# Substitutions in a minibinder against Oxyuranus microlepidotus cystatin

The target was cystatin from Oxyuranus microlepidotus.

Target sequence: IPGGISPRSVTDPDVQKAAEFAVQEYNALSTNAYYYKQLRIVEAQSQVVAGAKYYLTMELMKTKCAKTTGKPKVYKEIQNCELPPKAQQEKLTCHFQVWSRPWLEKMELTKMSCN

Starting minibinder sequence: SAQEAFLELLLAAGEEMLEELYAAAGSREEFDRGFQIIKADYRRMFMAQGFSSPEALAEHDRRFDELYEEFKRRHQ

Predicted complex (target, then binder):
């Protein structure tokens, strides 16, 4: 496959780790007053580079958890946040690029575009 | 073959990653561990591409070990 870009299963553990990282980074960078949690991974691809680059399309949803001045919530805590009633729910569709170099224990969000 | 073409792509990227790892590792143990992580990561990508037969995986492993030994010889 040219360029080393390949479709990946959304249930692949490596894809899931990249998605967890993307959700944490979105919330850290976002100015929204509430945490957004992952609803689902719509599509995933990976690219052979020095390491792996993941291209993720994900749906996120605003939660009832307000961001506070204390320690930021980690992925598992964000995912435990309650959703608002259905009439108030608003989905966000985001495209992420995550560069993973696991031998350095390093992930970087290289691109994010939501809505 | 599609298998060989993809494996060559992985090996080229693997050599590049070994150069970065060599420059960053503070010990031989750290370097060896990093290589095993690279090999395992790319093994999963090889399998995800559909190359998961025992023969394909053995070839992947053999070629990565060969790369590793050649790399070490060049950097003695």
């Amino acid at each position: 496959i040219p360029g080393g870009i390949s479709p990946r299963s959304v249930t692949d553990p490596d894809v899931q780790k990249a998605a967890e990282f993307a959700v944490q980074e979105y919330n850290a960078l976002s100015t929204n007053a509430y945490y957004y949690k992952q609803l689902r991974i719509v599509e995933a691809q990976s690219q052979v580079v020095a390491g792996a680059k993941y291209y993720l399309t994900m749906e996120l949803m605003k939660t009832k958890c307000a961001k506070t001045t204390g320690k930021p919530k980690v992925y598992k805590e964000i995912q435990n946040c309650e959703l608002p009633p259905k009439a108030q729910q608003e989905k966000l569709t985001c495209h992420f690029q995550v560069w993973s170099r696991p031998w350095l224990e390093k992930m970087e969000l290289t691109k994010m575009s939501c809505n | 073959s599609a298998q060989e073409a993809f494996l060559e792509l992985l090996l080229a990227a693997g050599e590049e990653m070994l150069e970065e790892l060599y420059a960053a590792a503070g010990s031989r143990e750290e370097f060896d561990r990093g290589f095993q992580i690279i090999k395992a990561d790319y093994r999963r990508m090889f399998m995800a591409q559909g190359f998961s037969s025992p023969e394909a995986l053995a070839e992947h492993d053999r070629r990565f070990d060969e790369l590793y030994e050649e790399f070490k010889r060049r950097h003695q």

All structures and outcomes described here were computed from predictions of the binding interface, and none was measured.

## Side chains on binder helices 1 and 2

In the first trial, M17W in binder helix 1 sent computed binding far below that of the starting design. The methionine had rested against target A50 and W103, whereas the tryptophan variant could not be placed reliably. The rigid ring may have been too large for the space beside these target loops.

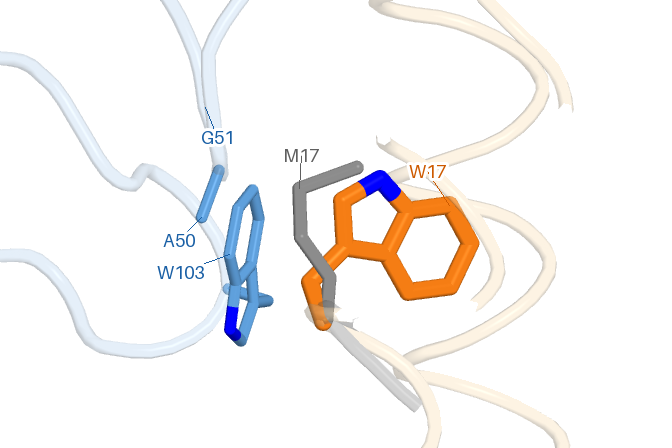
Binder M17W near target A50, G51 and W103, with the old side chain in gray, the new one in orange and target residues in blue. Here and below, any dashes link polar atoms that lie close in one sampled model; a bond that most other predictions lack is treated as absent in the text.

R44K, in helix 2, was also predicted to bind far worse. The arginine had lain against target D14 and formed a salt bridge with it, but the lysine variant's position was uncertain. Since the charge was conserved, arginine's reach or its flat hydrogen-bonding group probably mattered.

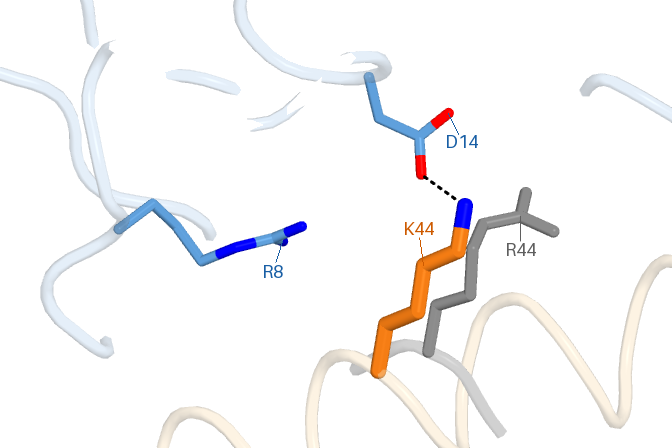
Binder R44K with target R8 and D14.

M45Q, one residue along, came out behind the starting design in the prediction. The methionine had contacted target V48 and A52, nonpolar strand residues that would plausibly suit an amide less well. The glutamine's own contacts could not be established.

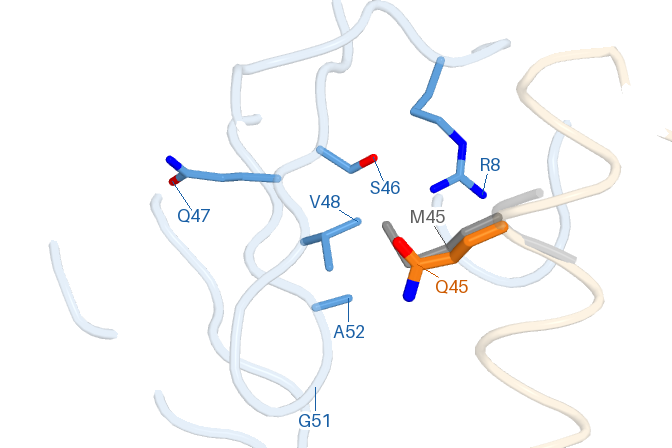
Binder M45Q with target residues including R8, V48 and A52.

With E20V in helix 1, computed binding went down sharply. The glutamate had only grazed target R101 and W103, and the variant gave no dependable arrangement. Losing a negative charge near target R101 may have contributed, but such faint contacts did not explain the size of the drop.

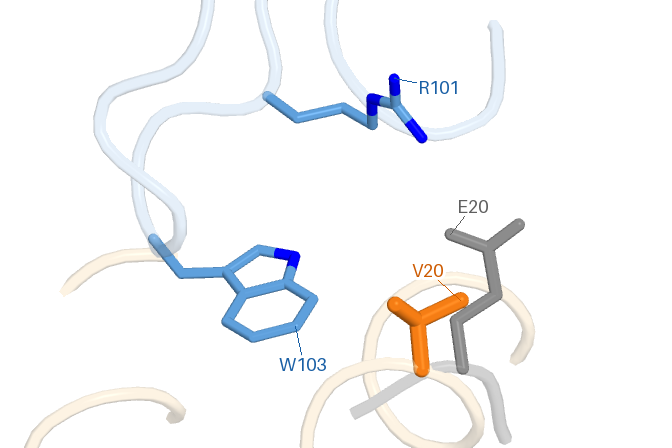
Binder E20V beside target R101 and W103.

L9F, also in helix 1, scored far below the starting design. The leucine had made a hydrophobic contact with target V48, while the phenylalanine variant had no well-defined placement. This suggested too little room for an aromatic ring.

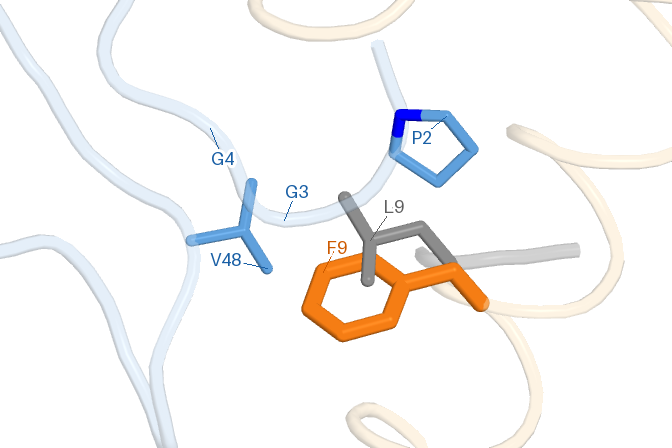
Binder L9F with target P2, G3, G4 and V48.

M45P was predicted to bind far worse. It removed the methionine that met target V48 and A52 and left the complex uncertain. Proline lacks a backbone amide hydrogen, so it may also have disrupted helix 2.

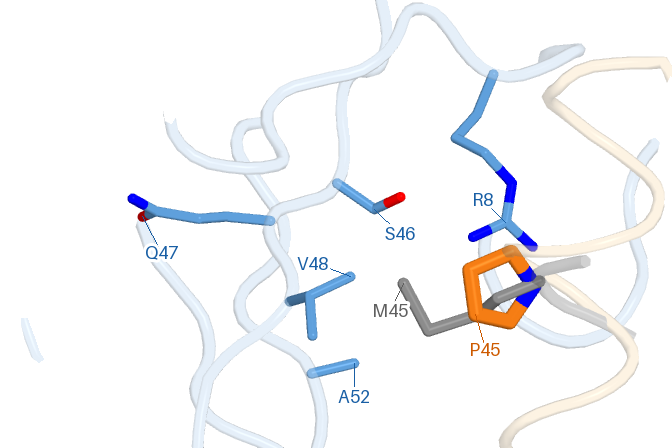
Binder M45P, laid onto the earlier design's pose, near target R8, V48 and A52.

L9T came out ahead of the starting design in the prediction and became the best design so far. Threonine touched target V48, as leucine had. Its smaller size or its hydroxyl may have suited the site, although the contacts alone did not account for the gain.

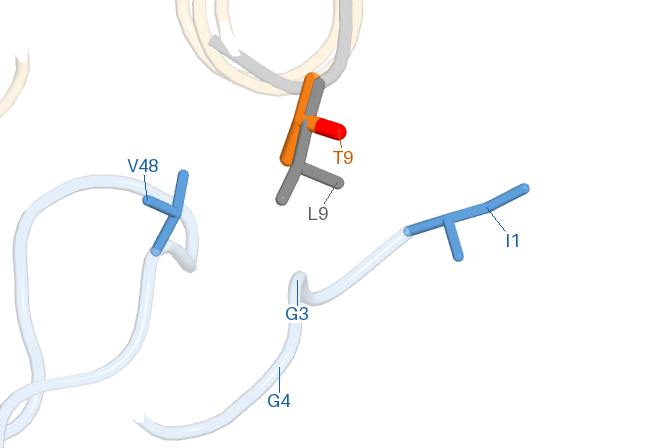
Binder L9T with target I1, G3, G4 and V48.

Added to the L9T design, F6M lowered computed binding steeply. The helix 1 phenylalanine had leaned on target V48, and with methionine the binder could not be positioned with confidence. A flexible chain may have covered the valine less well than a flat ring.

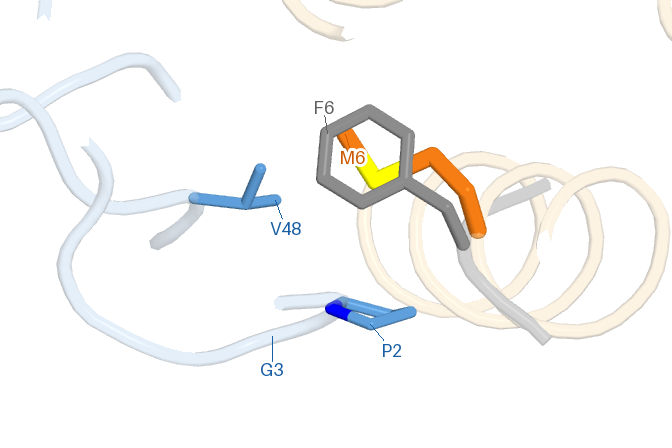
Binder F6M near target P2, G3 and V48.

M45K scored far below the L9T design. No trustworthy contacts emerged to replace those of methionine with target V48 and A52. A charged group was probably costly against this nonpolar patch.

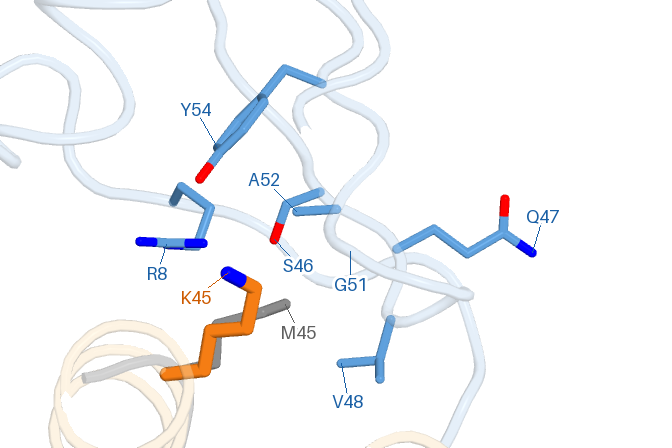
Binder M45K with target residues including R8, V48, A52 and Y54.

T9I was predicted to bind worse, so threonine stayed. Both side chains contacted target V48, and both branch close to the backbone. Together with the leucine and phenylalanine results, this suggested that binder position 9 favored a small or partly polar residue over added hydrophobic bulk.

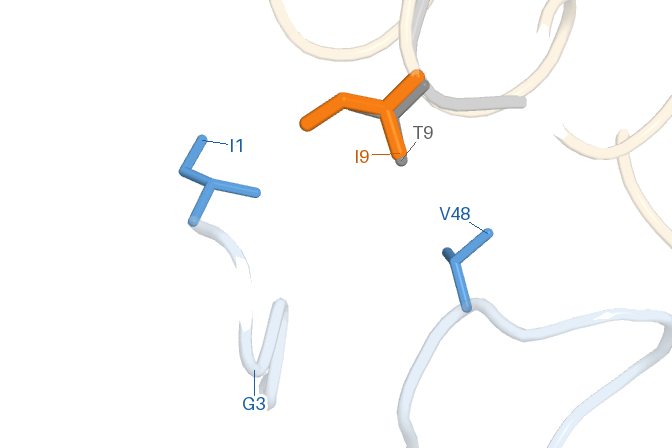
Binder T9I beside target I1, G3 and V48.

## Around target D14 and the A50 loop

With R44N, computed binding fell far below that of the L9T design. Arginine's salt bridge and close contact with target D14 gave way to a marginal touch from the short, neutral asparagine. As with lysine, the result pointed to a specific need for arginine opposite this aspartate.

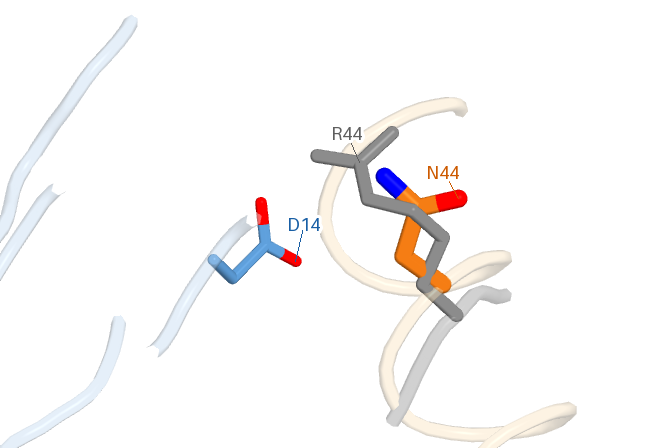
Binder R44N opposite target D14.

D41F, in helix 2, was predicted to bind far better, making L9T+D41F the best design so far. The aspartate had touched target P102 but held its negative charge close to target D14. Phenylalanine kept the proline contact and also settled against target D14, G51 and A52. Relief of charge repulsion, broader packing or both could have produced the gain.

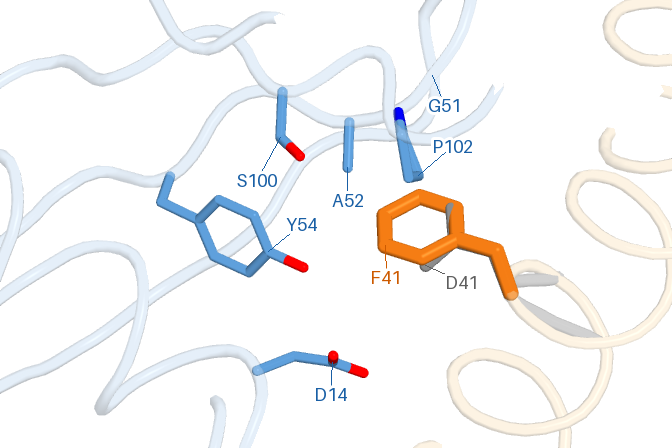
Binder D41F with target residues including D14, G51, A52 and P102.

E16W, in helix 1, left computed binding about level and was not carried forward. The glutamate had brushed target I1, whereas tryptophan lay against target A50. A new hydrophobic contact was therefore not enough to improve the prediction here.

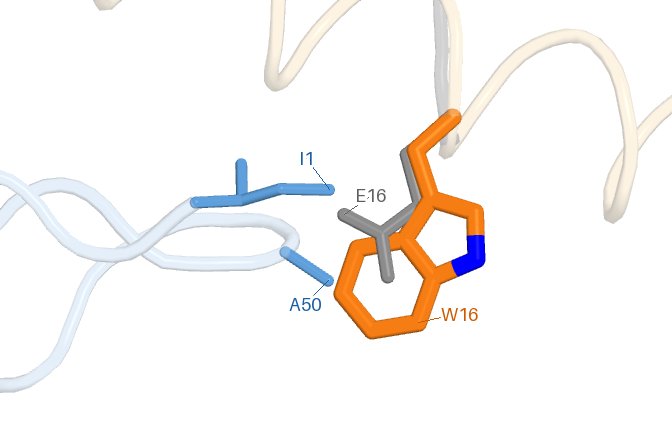
Binder E16W with target I1 and A50.

F41W came out far behind L9T+D41F in the prediction. Tryptophan retained the contacts with target G51, A52 and P102, lost that with D14, and reached Y54, S100 and W103. The wider set of contacts did not explain the decline, though the larger ring may have crowded the site.

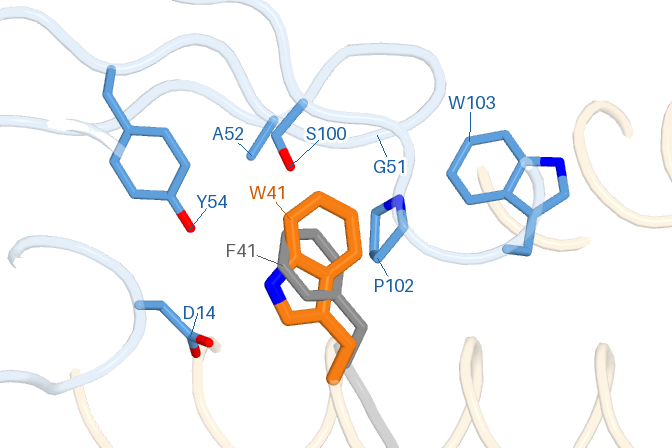
Binder F41W among target D14, G51, A52, Y54, S100, P102 and W103.

M45E drove computed binding far down. In place of methionine's contacts with target V48 and A52, glutamate formed a salt bridge with target R8 and a hydrogen bond to target Y54, but also sat near the like-charged D14. Repulsion and lost nonpolar packing apparently outweighed the new polar bonds.

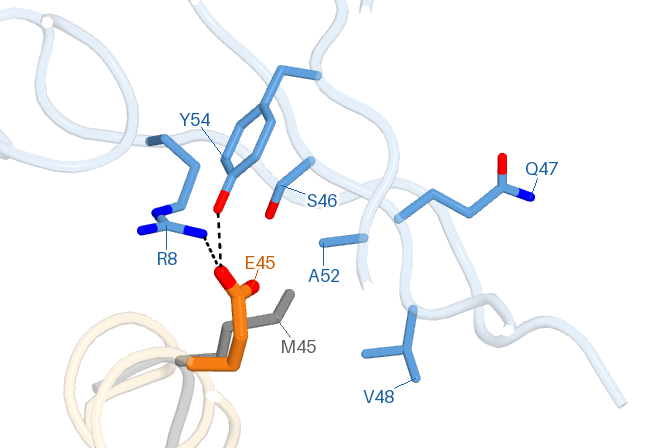
Binder M45E with target residues including R8, V48, A52 and Y54.

F41T scored about level with L9T+D41F, and phenylalanine was retained. Threonine touched target W103 instead of D14, G51, A52 and P102. Elsewhere, binder M17 gained contacts with target G51 and R101, and binder R44 came near the like-charged target R8. Binder Y42 lost its contact with target V48 and its hydrogen bond to the V49 backbone, while binder A48 parted from target R8. That a small neutral residue matched phenylalanine suggested that much of the D41F gain came from removing the negative charge.

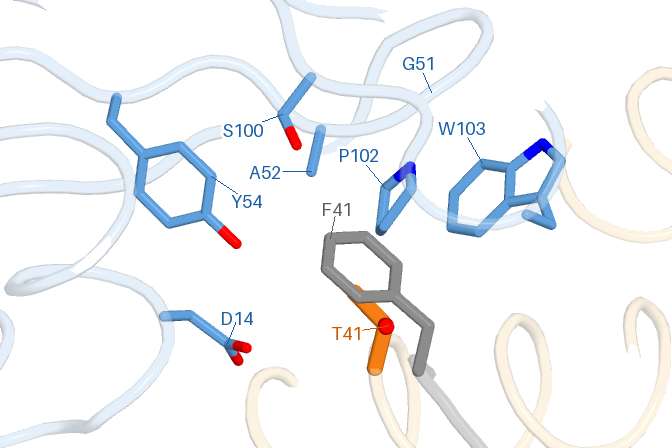
Binder F41T with target residues including D14, G51, P102 and W103.

## Between target W103 and the V48–A52 segment

With M17A, computed binding went up, and L9T+M17A+D41F became the best design so far. Alanine kept methionine's contact with target W103 but gave up that with A50. Binder F41 and Y42 now also reached target W103, and binder E20 met target L104, although Y42 lost touch with target V48. The smaller side chain may have let its neighbors close around the target's tryptophan, consistent with the poor prediction for the bulky M17W.

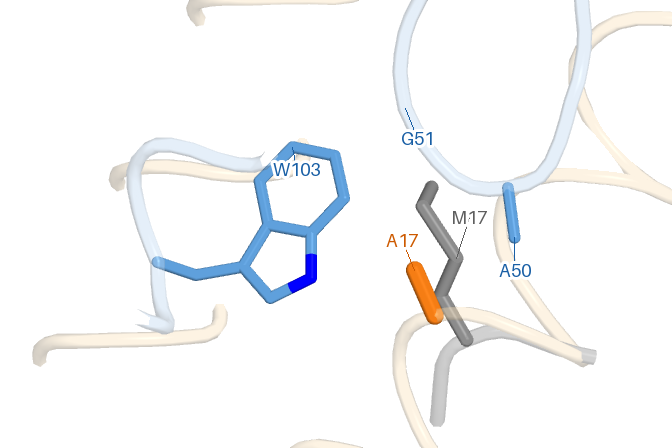
Binder M17A near target A50, G51 and W103.

On this new background, M45L was predicted to bind about equally well and was not adopted. Methionine had sat against target V48 and A52, while leucine only skimmed these and R8, S46 and Y54. Binder R44 gained close contact with target D14. Unlike the other replacements at position 45, leucine was both nonpolar and suited to a helix, which may explain why it was tolerated.

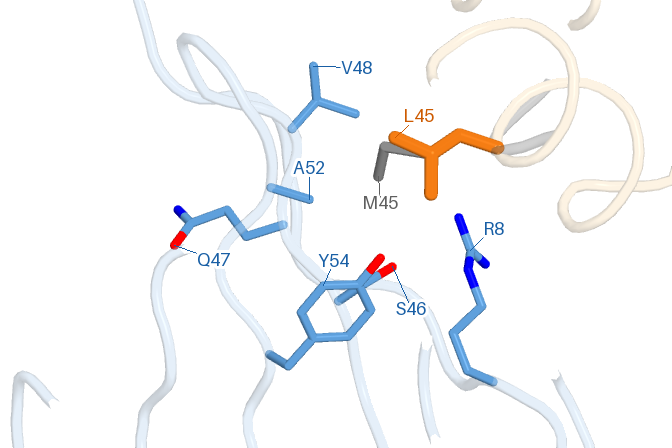
Binder M45L with target R8, S46, Q47, V48, A52 and Y54.

Y42L, in helix 2, scored below the best design so far. The tyrosine had hydrogen-bonded to the backbone of target V49 and G51 and rested against G51 and W103, whereas leucine made no consistent contact. Binder F41 also lost touch with target G51. A new hydrogen bond from binder E20 to target W103 and closer contact between binder R44 and target D14 apparently did not make up for the missing ring and hydroxyl.

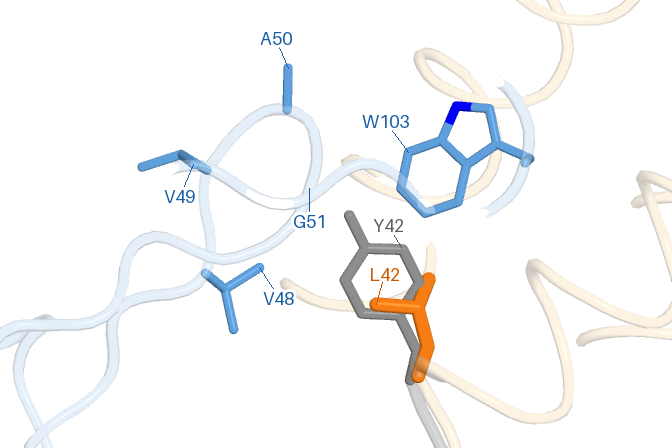
Binder Y42L with target V48, V49, A50, G51 and W103.

## The interface as a whole

The best design overall was L9T+M17A+D41F. It was predicted to bind far better than the starting design, and its interface was modelled with confidence.

Final sequence: SAQEAFLETLLAAGEEALEELYAAAGSREEFDRGFQIIKAFYRRMFMAQGFSSPEALAEHDRRFDELYEEFKRRHQ

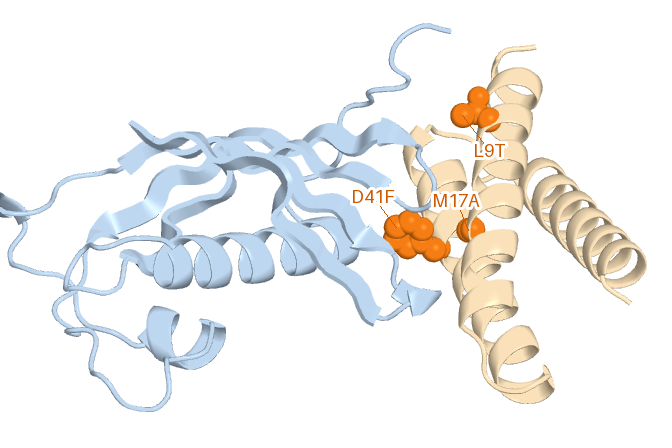
The final complex, with the target in pale blue, the binder in pale orange and the side chains changed by L9T+M17A+D41F as orange spheres.

The predictions favored a binder that covered target V48 and the P102–W103 patch with side chains of well-matched size. Binder F6, T9, L10 and M45 surrounded target V48. Position 6 did better with an aromatic ring, position 9 with the small threonine, and position 45 with a nonpolar methionine or leucine. Target W103 was met by a small alanine at binder position 17, together with I37, I38, F41 and Y42. Position 41 did best with an uncharged residue smaller than tryptophan, with phenylalanine and threonine about level.

The favored polar residues were binder Y42, which hydrogen-bonded to the backbone of the target's V49–G51 loop, binder R44, which paired with target D14, and binder E20, which formed a salt bridge with target R101 in the final model. Binder E16 lay against target A50 and tolerated tryptophan without benefit. Binder A48 touched target R8 and binder Q49 hydrogen-bonded to target S6, but these binder positions, like 10, 37 and 38, were never varied.

The predictions disfavored negative charge near target D14, the large rings tried at binder positions 9 and 17, tryptophan at 41, and polar residues, charged residues or proline at 45. They also went against each replacement tried for binder F6, E20, Y42 and R44, even the charge-preserving R44K.